# Tuning a minibinder against a bacterial GCN5-related N-acetyltransferase

A phenylalanine on a loop stands out at this site on a bacterial GCN5-related N-acetyltransferase, offering a large nonpolar ring among many small or polar residues. The starting design, a 92-residue helical minibinder, covered this ring and reached across to a loop near the target's N-terminus.

Target sequence: MSIEYSTTRPVSGPQLADVFRRSGIRRPVDDLARMERMAHAADLMVTAWDGERLVGVARSLTDFCFCCYLSDLAVDRAYQRQGIGKRLVEMTREALSDEVMLLLLAAPTAMSYYPHIGFDKADNAWRIPRKR

Starting binder sequence: SKYERKVRKEMVKAAKKLRKKLEKIGVNTTDKREINLAKAALAKLLRKYNYLFKDKDGESKKLIYEFADDLQKAKTMRDVIKVAKDIEKKMQ

Predicted starting complex, target first:
């Protein structure tokens, strides 16, 4: 089994929705117009593939010079714990200069994961939650 | 098809516009920030036009995946600009 990574291979909204479903990440996977907009509008997409099957994605918004928000890090459950998530984050960082802060919000069940792959906890974050 | 030719024409126009912007930045730039932005901008263009071609539109989608593979290997601004030029040439 060989996992191939890409920063350039296109992803459709349905493919993004599918890997989100298979990963367990909570996203609006049934709103295909919204999923398509998310796939189209992303500034940086790092993807993992098992042949033609999308099995992991890191989807980010960035100006490439100051900040990058890693909005979604999703790996298919069947492919988890094989280093794919770590590799997706590494490739996201490689696509950015060290002038760029990489920021994410962890799911409650993933709070212990991110320190192990090099994130510092941010104590000064504030948000207005989505209502949908 | 007529629809496919229209989408190809729009893609060529978008690739040309992006290429000209990248050439103004500098074909020989060593600024990694500019190179990474250029790669991501062209990758975003590929995602848009892959979406606009229909699922059965095999030749155009095959070319897009070939452009994506070439872009993945790009290390310099000159490499990225070459992919944009290849789009302009092959999608006509």
């Amino acid at each position: 089994m060989s996992i191939e990574y890409s920063t350039t291979r296109p992803v459709s909204g349905p493919q993004l929705a599918d890997v989100f479903r298979r990963s367990g990440i909570r996203r609006p996977v049934d709103d295909l117009a919204r999923m398509e907009r998310m796939a189209h509008a992303a500034d940086l997409m790092v993807t993992a593939w098992d042949g033609e099957r999308l099995v992991g994605v890191a989807r980010s918004l960035t100006d490439f010079c100051f900040c990058c928000y890693l909005s979604d890090l999703a790996v298919d459950r069947a492919y988890q714990r094989q280093g794919i998530g770590k590799r997706l984050v590494e490739m996201t960082r490689e696509a950015l200069s060290d002038e760029v802060m990489l920021l994410l919000l962890a799911a409650p069940t993933a709070m212990s994961y991110y320190p192990h792959i090099g994130f510092d906890k941010a104590d000064n974050a504030w948000r207005i939650p989505r209502k949908r | 098809s007529k629809y496919e030719r229209k989408v190809r024409k729009e893609m060529v126009k978008a690739a040309k516009k992006l290429r000209k912007k990248l050439e103004k930045i500098g074909v020989n730039t060593t600024d990694k920030r500019e190179i990474n932005l250029a790669k991501a901008a062209l990758a975003k263009l590929l995602r848009k036009y892959n979406y606009l071609f229909k699922d059965k539109d095999g030749e155009s989608k095959k070319l897009i995946y070939e452009f994506a593979d070439d872009l993945q290997k790009a290390k310099t601004m000159r490499d990225v600009i070459k992919v944009a030029k290849d789009i302009e040439k092959k999608m006509q």

Binder helix 2 ran from target F64, past target residues 39 to 43, to target P10. Binder helix 3 lay along target S6 to P10. Every structure here, and every gain, loss or tie, was computed rather than measured.

## Step 1: A68→L

Binder A68, in helix 3, rested against target T8 and hydrogen-bonded to it through its own backbone. With leucine there, the design came out far behind in the prediction.

No reliable bound arrangement emerged. A backbone hydrogen bond requires a close approach, so there was probably no room for leucine's extra carbons.

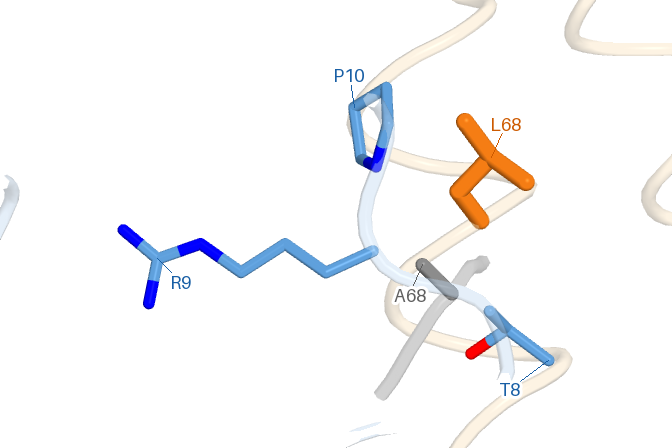
Binder A68→L beside target T8, R9 and P10, with the old side chain gray, the new one orange and the target's residues blue. These views use one predicted model apiece and draw its polar contacts as dashes; the text goes by what most predictions agree on, which may be fewer bonds.

## Step 2: L71→F

One turn along helix 3, binder L71 also touched target T8. Substituting phenylalanine was computed to be strongly unfavorable relative to the starting design.

The binder could not be placed with confidence. Phenylalanine kept the position hydrophobic, which suggests that the trouble lay in the size or shape of its rigid ring.

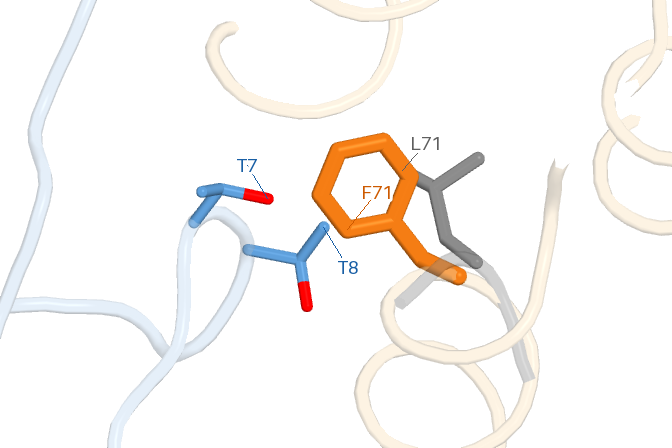
Binder L71→F, laid onto the earlier design's pose, with target T7 and T8.

## Step 3: L71→E

The same leucine, in contact with target T8, was next replaced by glutamate. The result was a large predicted loss against the starting design.

Again the complex was too uncertain to interpret. A carboxylate is costly to remove from water, and it probably could not replace leucine's nonpolar packing. Together, the two variants suggest that both shape and hydrophobicity mattered here.

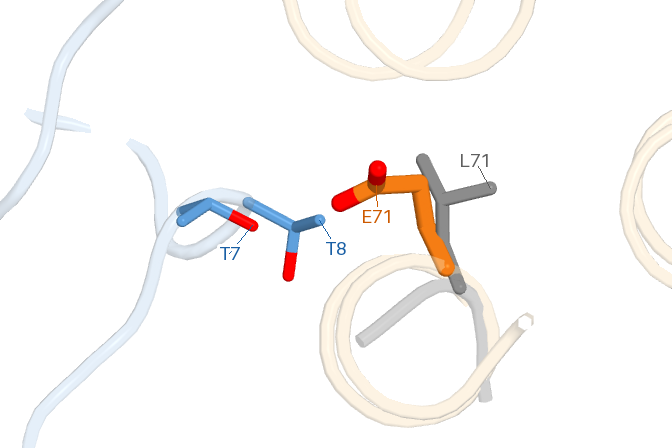
Binder L71→E, superimposed on the earlier design's pose, near target T7 and T8.

## Step 4: Q72→E

Binder Q72, in helix 3, lay against target S6 and hydrogen-bonded to S6, T7 and the T7 backbone. Glutamate was predicted to improve binding, and this variant became the best design so far, with E72 carried forward.

E72 kept those interactions and added contact with target T8, including hydrogen bonds to its side chain and backbone. Glutamate has nearly the shape of glutamine, but both of its terminal oxygens accept hydrogen bonds. That likely suited a stretch rich in hydroxyl and backbone NH donors.

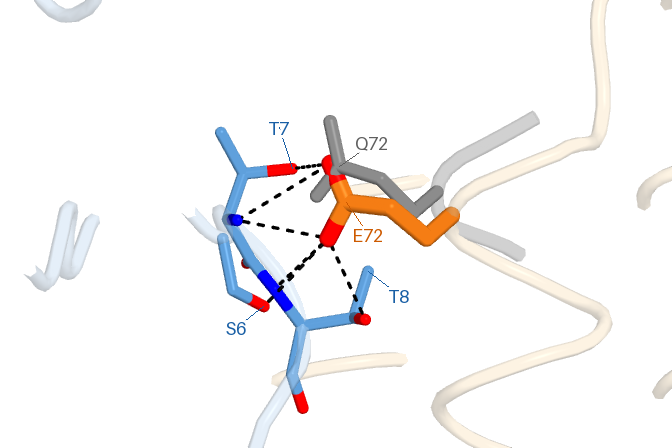
Binder Q72→E with target S6, T7 and T8.

## Step 5: I64→V

Binder I64, in helix 3, only grazed target P10. Shortening it to valine left the prediction about level with the best design so far, and isoleucine was kept.

Valine's contact with P10 was just as marginal, so the missing methyl group probably contributed little. Elsewhere, binder N36 moved its hydrogen bond from the backbone of target E94 to that of A95, and binder K48 lost contact with target H40.

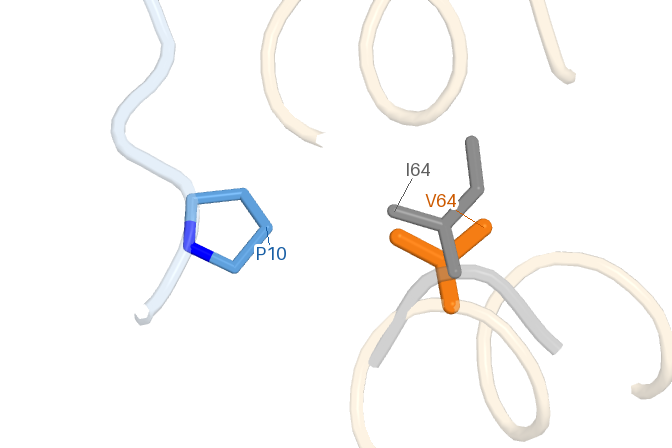
Binder I64→V and target P10.

## Step 6: N36→L

In the best design so far, N36 of binder helix 2 touched target A95 and hydrogen-bonded to the backbone of target E94. Leucine at this position was inferior by the score.

It still touched A95, but its hydrocarbon side chain could not form the hydrogen bond. Losing a polar link to this part of the target backbone, with nothing in its place, is a plausible cause.

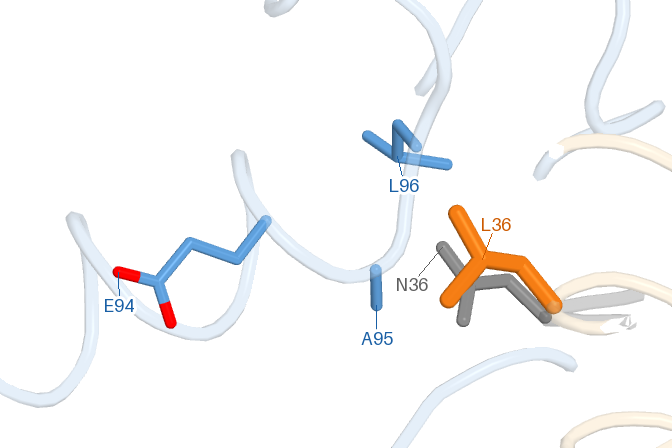
Binder N36→L alongside target E94, A95 and L96.

## Step 7: A40→N

Binder A40, in helix 2, sat against target F64. The substitution to asparagine was predicted to impair binding severely.

N40 still met the ring, but its neighbors suffered. Binder N36 lost its bond to the target E94 backbone, and binder K44 lost both its hydrogen bond and its packing with target A41. A larger, polar group on an aromatic surface may have nudged the helix out of position.

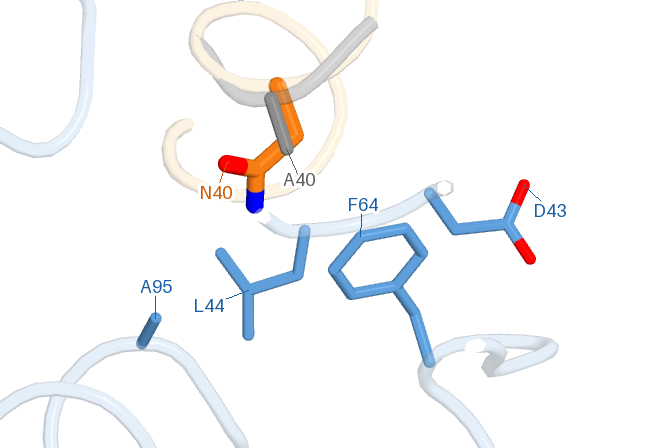
Binder A40→N among target D43, L44, F64 and A95.

## Step 8: K44→R

Binder K44, in helix 2, formed a salt bridge with target D43, leaned on target A41 and hydrogen-bonded to the A41 backbone. Arginine came out behind lysine in the prediction.

The salt bridge survived, while both interactions with A41 disappeared. Positive charge alone was apparently not enough. Lysine's compact ammonium group may have reached the acid and the backbone together in a way that the broad guanidinium could not.

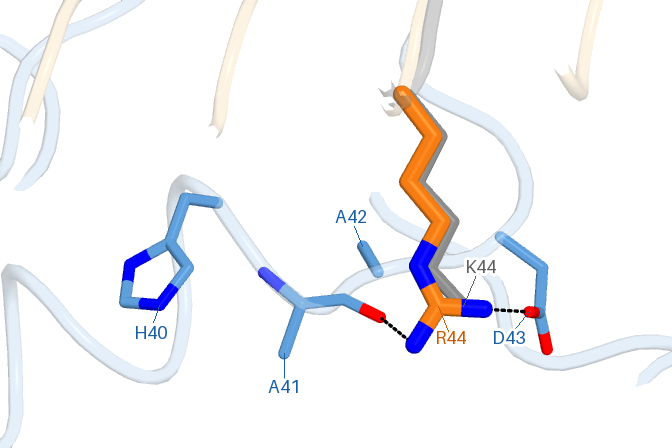
Binder K44→R facing target H40, A41, A42 and D43.

## Step 9: R47→K

Binder R47, in helix 2, lay against target P10 and M45 and hydrogen-bonded to the backbones of target A39 and A42. Exchanging it for lysine brought a large predicted loss.

K47 kept the backbone bonds but rested on target A39 and H40 instead of P10 and M45. Binder K44 also lost its hold on target A41, and binder N36 its packing with target A95. Arginine's length and flat end probably filled this space in a way that helped seat the whole helix.

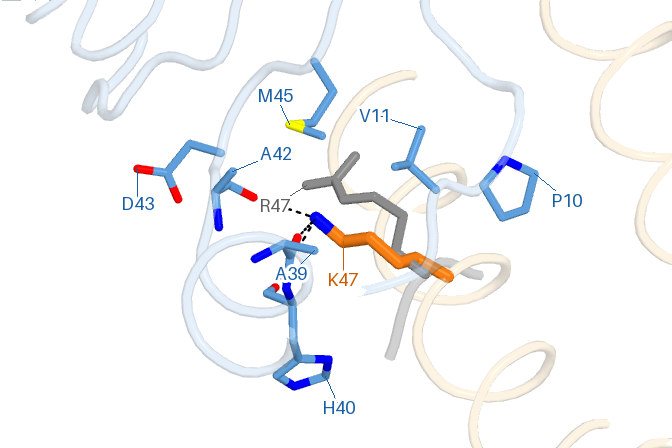
Binder R47→K with target P10, V11, A39, H40, A42, D43 and M45.

## Step 10: A68→T

Binder A68, with its packing and backbone hydrogen bond to target T8, was changed to threonine. By the score, the variant was far inferior to the best design so far.

T68 retained both interactions and also reached target P10, while binder R47 lost its contact with that proline. The branched side chain may have crowded the loop, in line with the leucine result. A new contact can cost more than it gives if it disturbs an existing one.

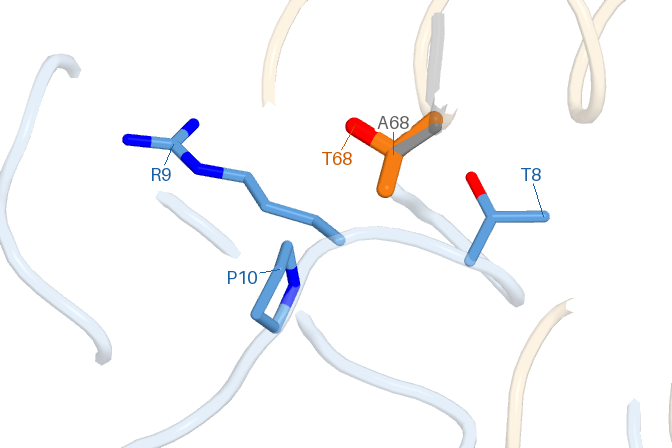
Binder A68→T next to target T8, R9 and P10.

## Step 11: E72→K

Binder E72 made a network of hydrogen bonds with target S6, T7 and T8. Reversing its charge with lysine was computed to be unfavorable.

The network gave way to a hydrogen bond with the backbone of target Y5, and binder K48 came away from target H40. Lysine's ammonium group cannot accept hydrogen bonds, so the result supports the idea that this stretch preferred an acceptor.

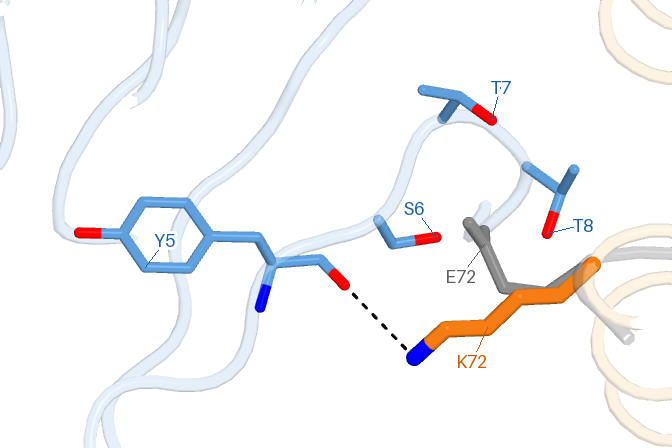
Binder E72→K with target Y5, S6, T7 and T8.

## Step 12: A68→D

Aspartate was placed at binder position 68, where alanine lay close against target T8. This design fell far behind the best so far in the prediction.

It yielded no dependable model of the complex. The likely problem was added bulk once more, perhaps compounded by a charge in a spot with little access to water.

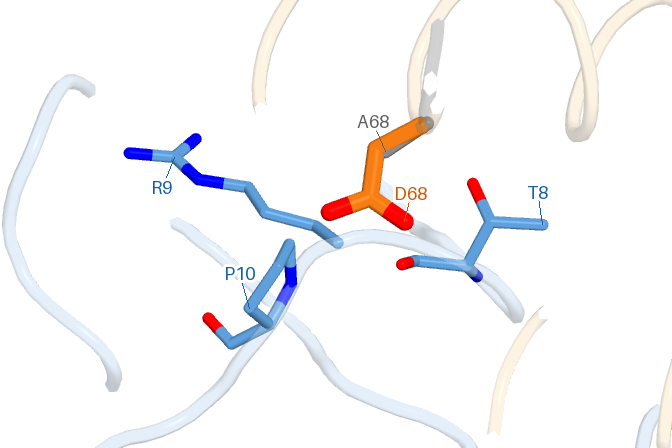
Binder A68→D, laid onto the earlier design's pose, with target T8, R9 and P10.

## Step 13: Y65→D

Binder Y65, in helix 3, covered target R9 and P10. Replacing it with aspartate was predicted to impair binding.

D65 merely brushed P10 and formed no salt bridge with R9. The broad packing surface of the ring seems to have been worth more than a short acid near an arginine. Binder N36 and K48 shifted as they had in step 5, where the outcome was neutral, so those shifts probably do not explain the loss.

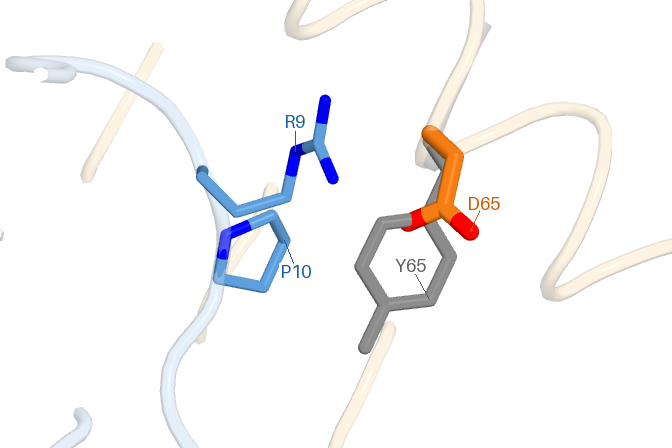
Binder Y65→D beside target R9 and P10.

## Step 14: K44→H

Histidine was substituted for binder K44, which linked target A41 and D43. The change was computed to be highly unfavorable.

H44 hydrogen-bonded to the backbone of target H40 but kept none of lysine's contacts, and binder K48 no longer touched H40. Histidine is shorter and mostly uncharged at neutral pH. Arginine had at least preserved the salt bridge, which may be why it cost less.

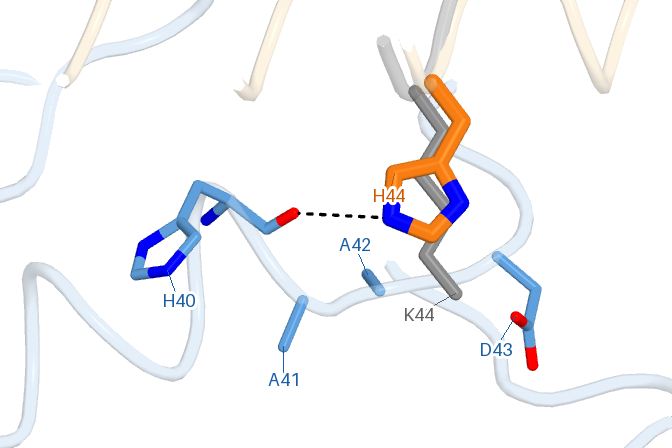
Binder K44→H near target H40, A41, A42 and D43.

## Step 15: A68→I

Binder A68, the helix 3 residue whose backbone bonded to target T8, was replaced with isoleucine. A large predicted loss followed.

The binder's position on the target was left uncertain. Leucine, threonine, aspartate and isoleucine differ widely in polarity, but all are larger than alanine. Lack of space is the simplest inference that fits them all.

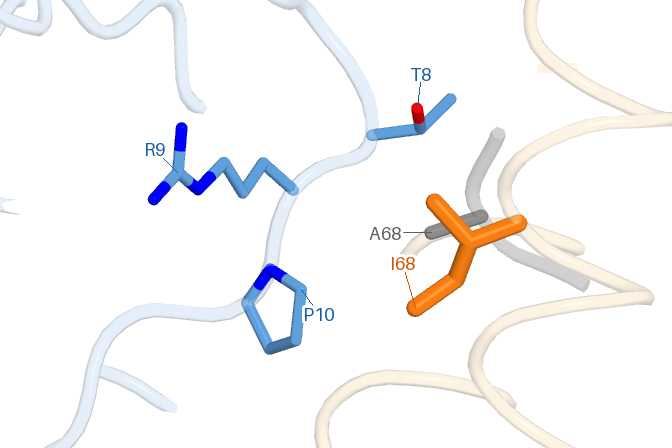
Binder A68→I with target T8, R9 and P10.

## Step 16: N50→W

Binder N50, in helix 2, touched target P10. With tryptophan there, the design was inferior by the score to the best so far.

W50 kept the P10 contact and extended to target S12, so the contacts do not explain the loss. One possibility is that much of the large ring remained exposed to solvent.

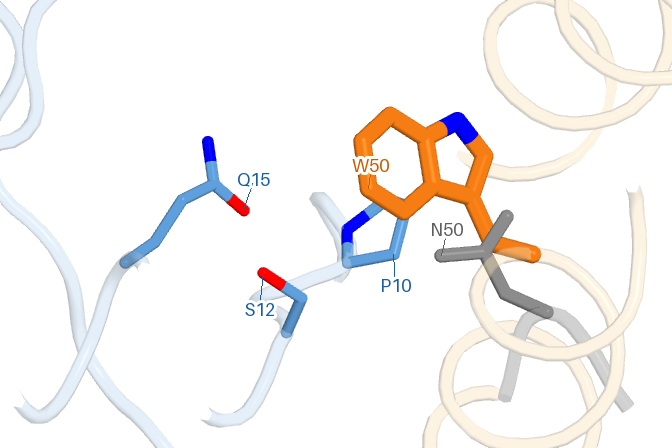
Binder N50→W alongside target P10, S12 and Q15.

## Step 17: N36→D

Binder N36, which touched target A95 and bonded to the target E94 backbone, was changed to aspartate. The computed effect was roughly neutral, and asparagine stayed.

D36 lay against target F64 and A95 without the hydrogen bond. Meanwhile, binder K32 gained bonds to the backbones of target E94 and L96, and binder R33 lost contact with target S97. The K32 bonds may have supplied the compensation that the leucine variant lacked.

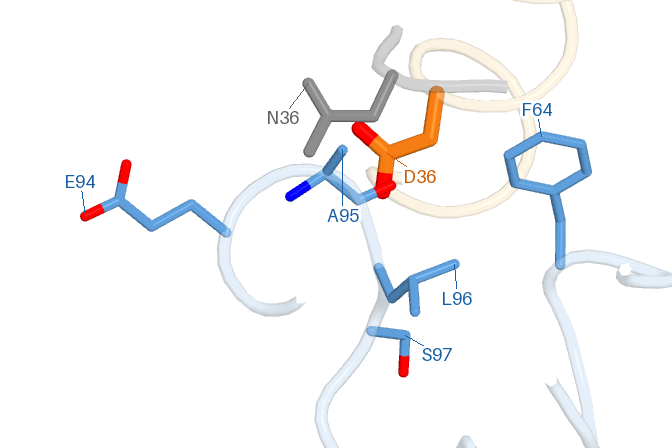
Binder N36→D among target F64, E94, A95, L96 and S97.

## Step 18: K48→Y

Binder K48, in helix 2, rested on target H40. Tyrosine came out ahead in the prediction and was adopted into the best design so far.

Y48 touched the same histidine, and binder N36 gained a hydrogen bond to the backbone of target A95. Since the partner was unchanged, the contacts give only a partial explanation. An aromatic ring probably offered H40 a broader, steadier surface than the flexible lysine, whose contact had vanished in several earlier variants.

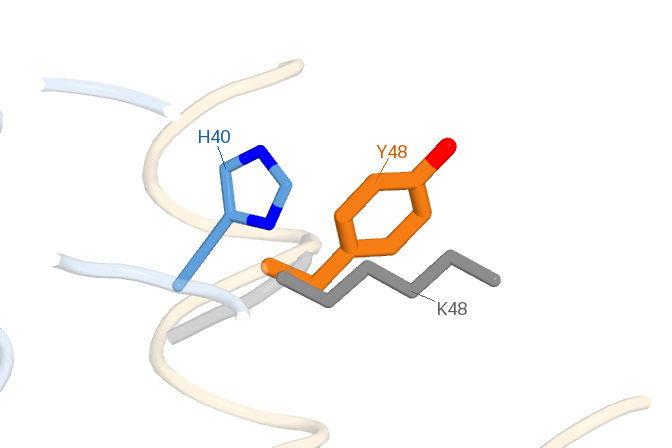
Binder K48→Y and target H40.

## What the predictions favor for this target

The best design overall carried Q72→E + K48→Y. It was superior to the starting design by the score, and its interface was modelled with confidence.

Final binder sequence: SKYERKVRKEMVKAAKKLRKKLEKIGVNTTDKREINLAKAALAKLLRYYNYLFKDKDGESKKLIYEFADDLEKAKTMRDVIKVAKDIEKKMQ

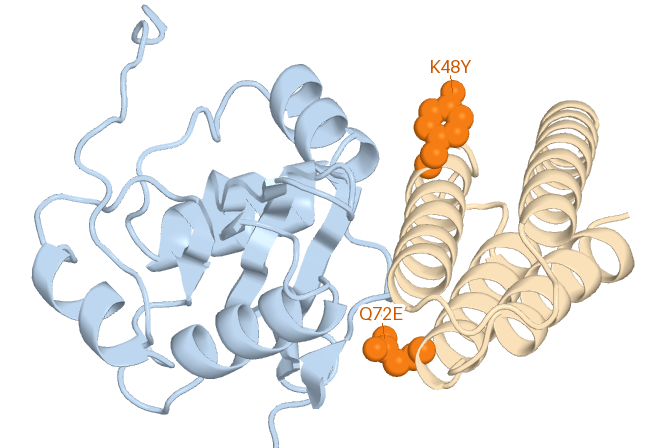
The whole final complex, with the target pale blue, the binder pale orange and the side chains changed by Q72→E + K48→Y as orange spheres.

Along target S6 to P10, the predictions favor a close-fitting binder helix 3. That means alanine at 68 and leucine at 71 against target T8, tyrosine at 65 over target R9 and P10, and glutamate at 72 to accept hydrogen bonds from target S6, T7 and T8.

On binder helix 2, they favor a small nonpolar residue at 40 against target F64 and an aromatic tyrosine at 48 against target H40. They also distinguish between the basic residues, preferring lysine at 44 for target A41 and D43, and arginine at 47 for target P10, M45 and the nearby backbone. There was some freedom at binder 36, which took asparagine or aspartate, and at 64 in helix 3, which took isoleucine or valine.

The predictions argue most strongly against enlarging binder A68 or A40, putting a ring or an acid at 71, and using histidine at 44 or lysine at 47. Less severely, they disfavor leucine at 36, arginine at 44, tryptophan at 50, aspartate at 65 and lysine at 72.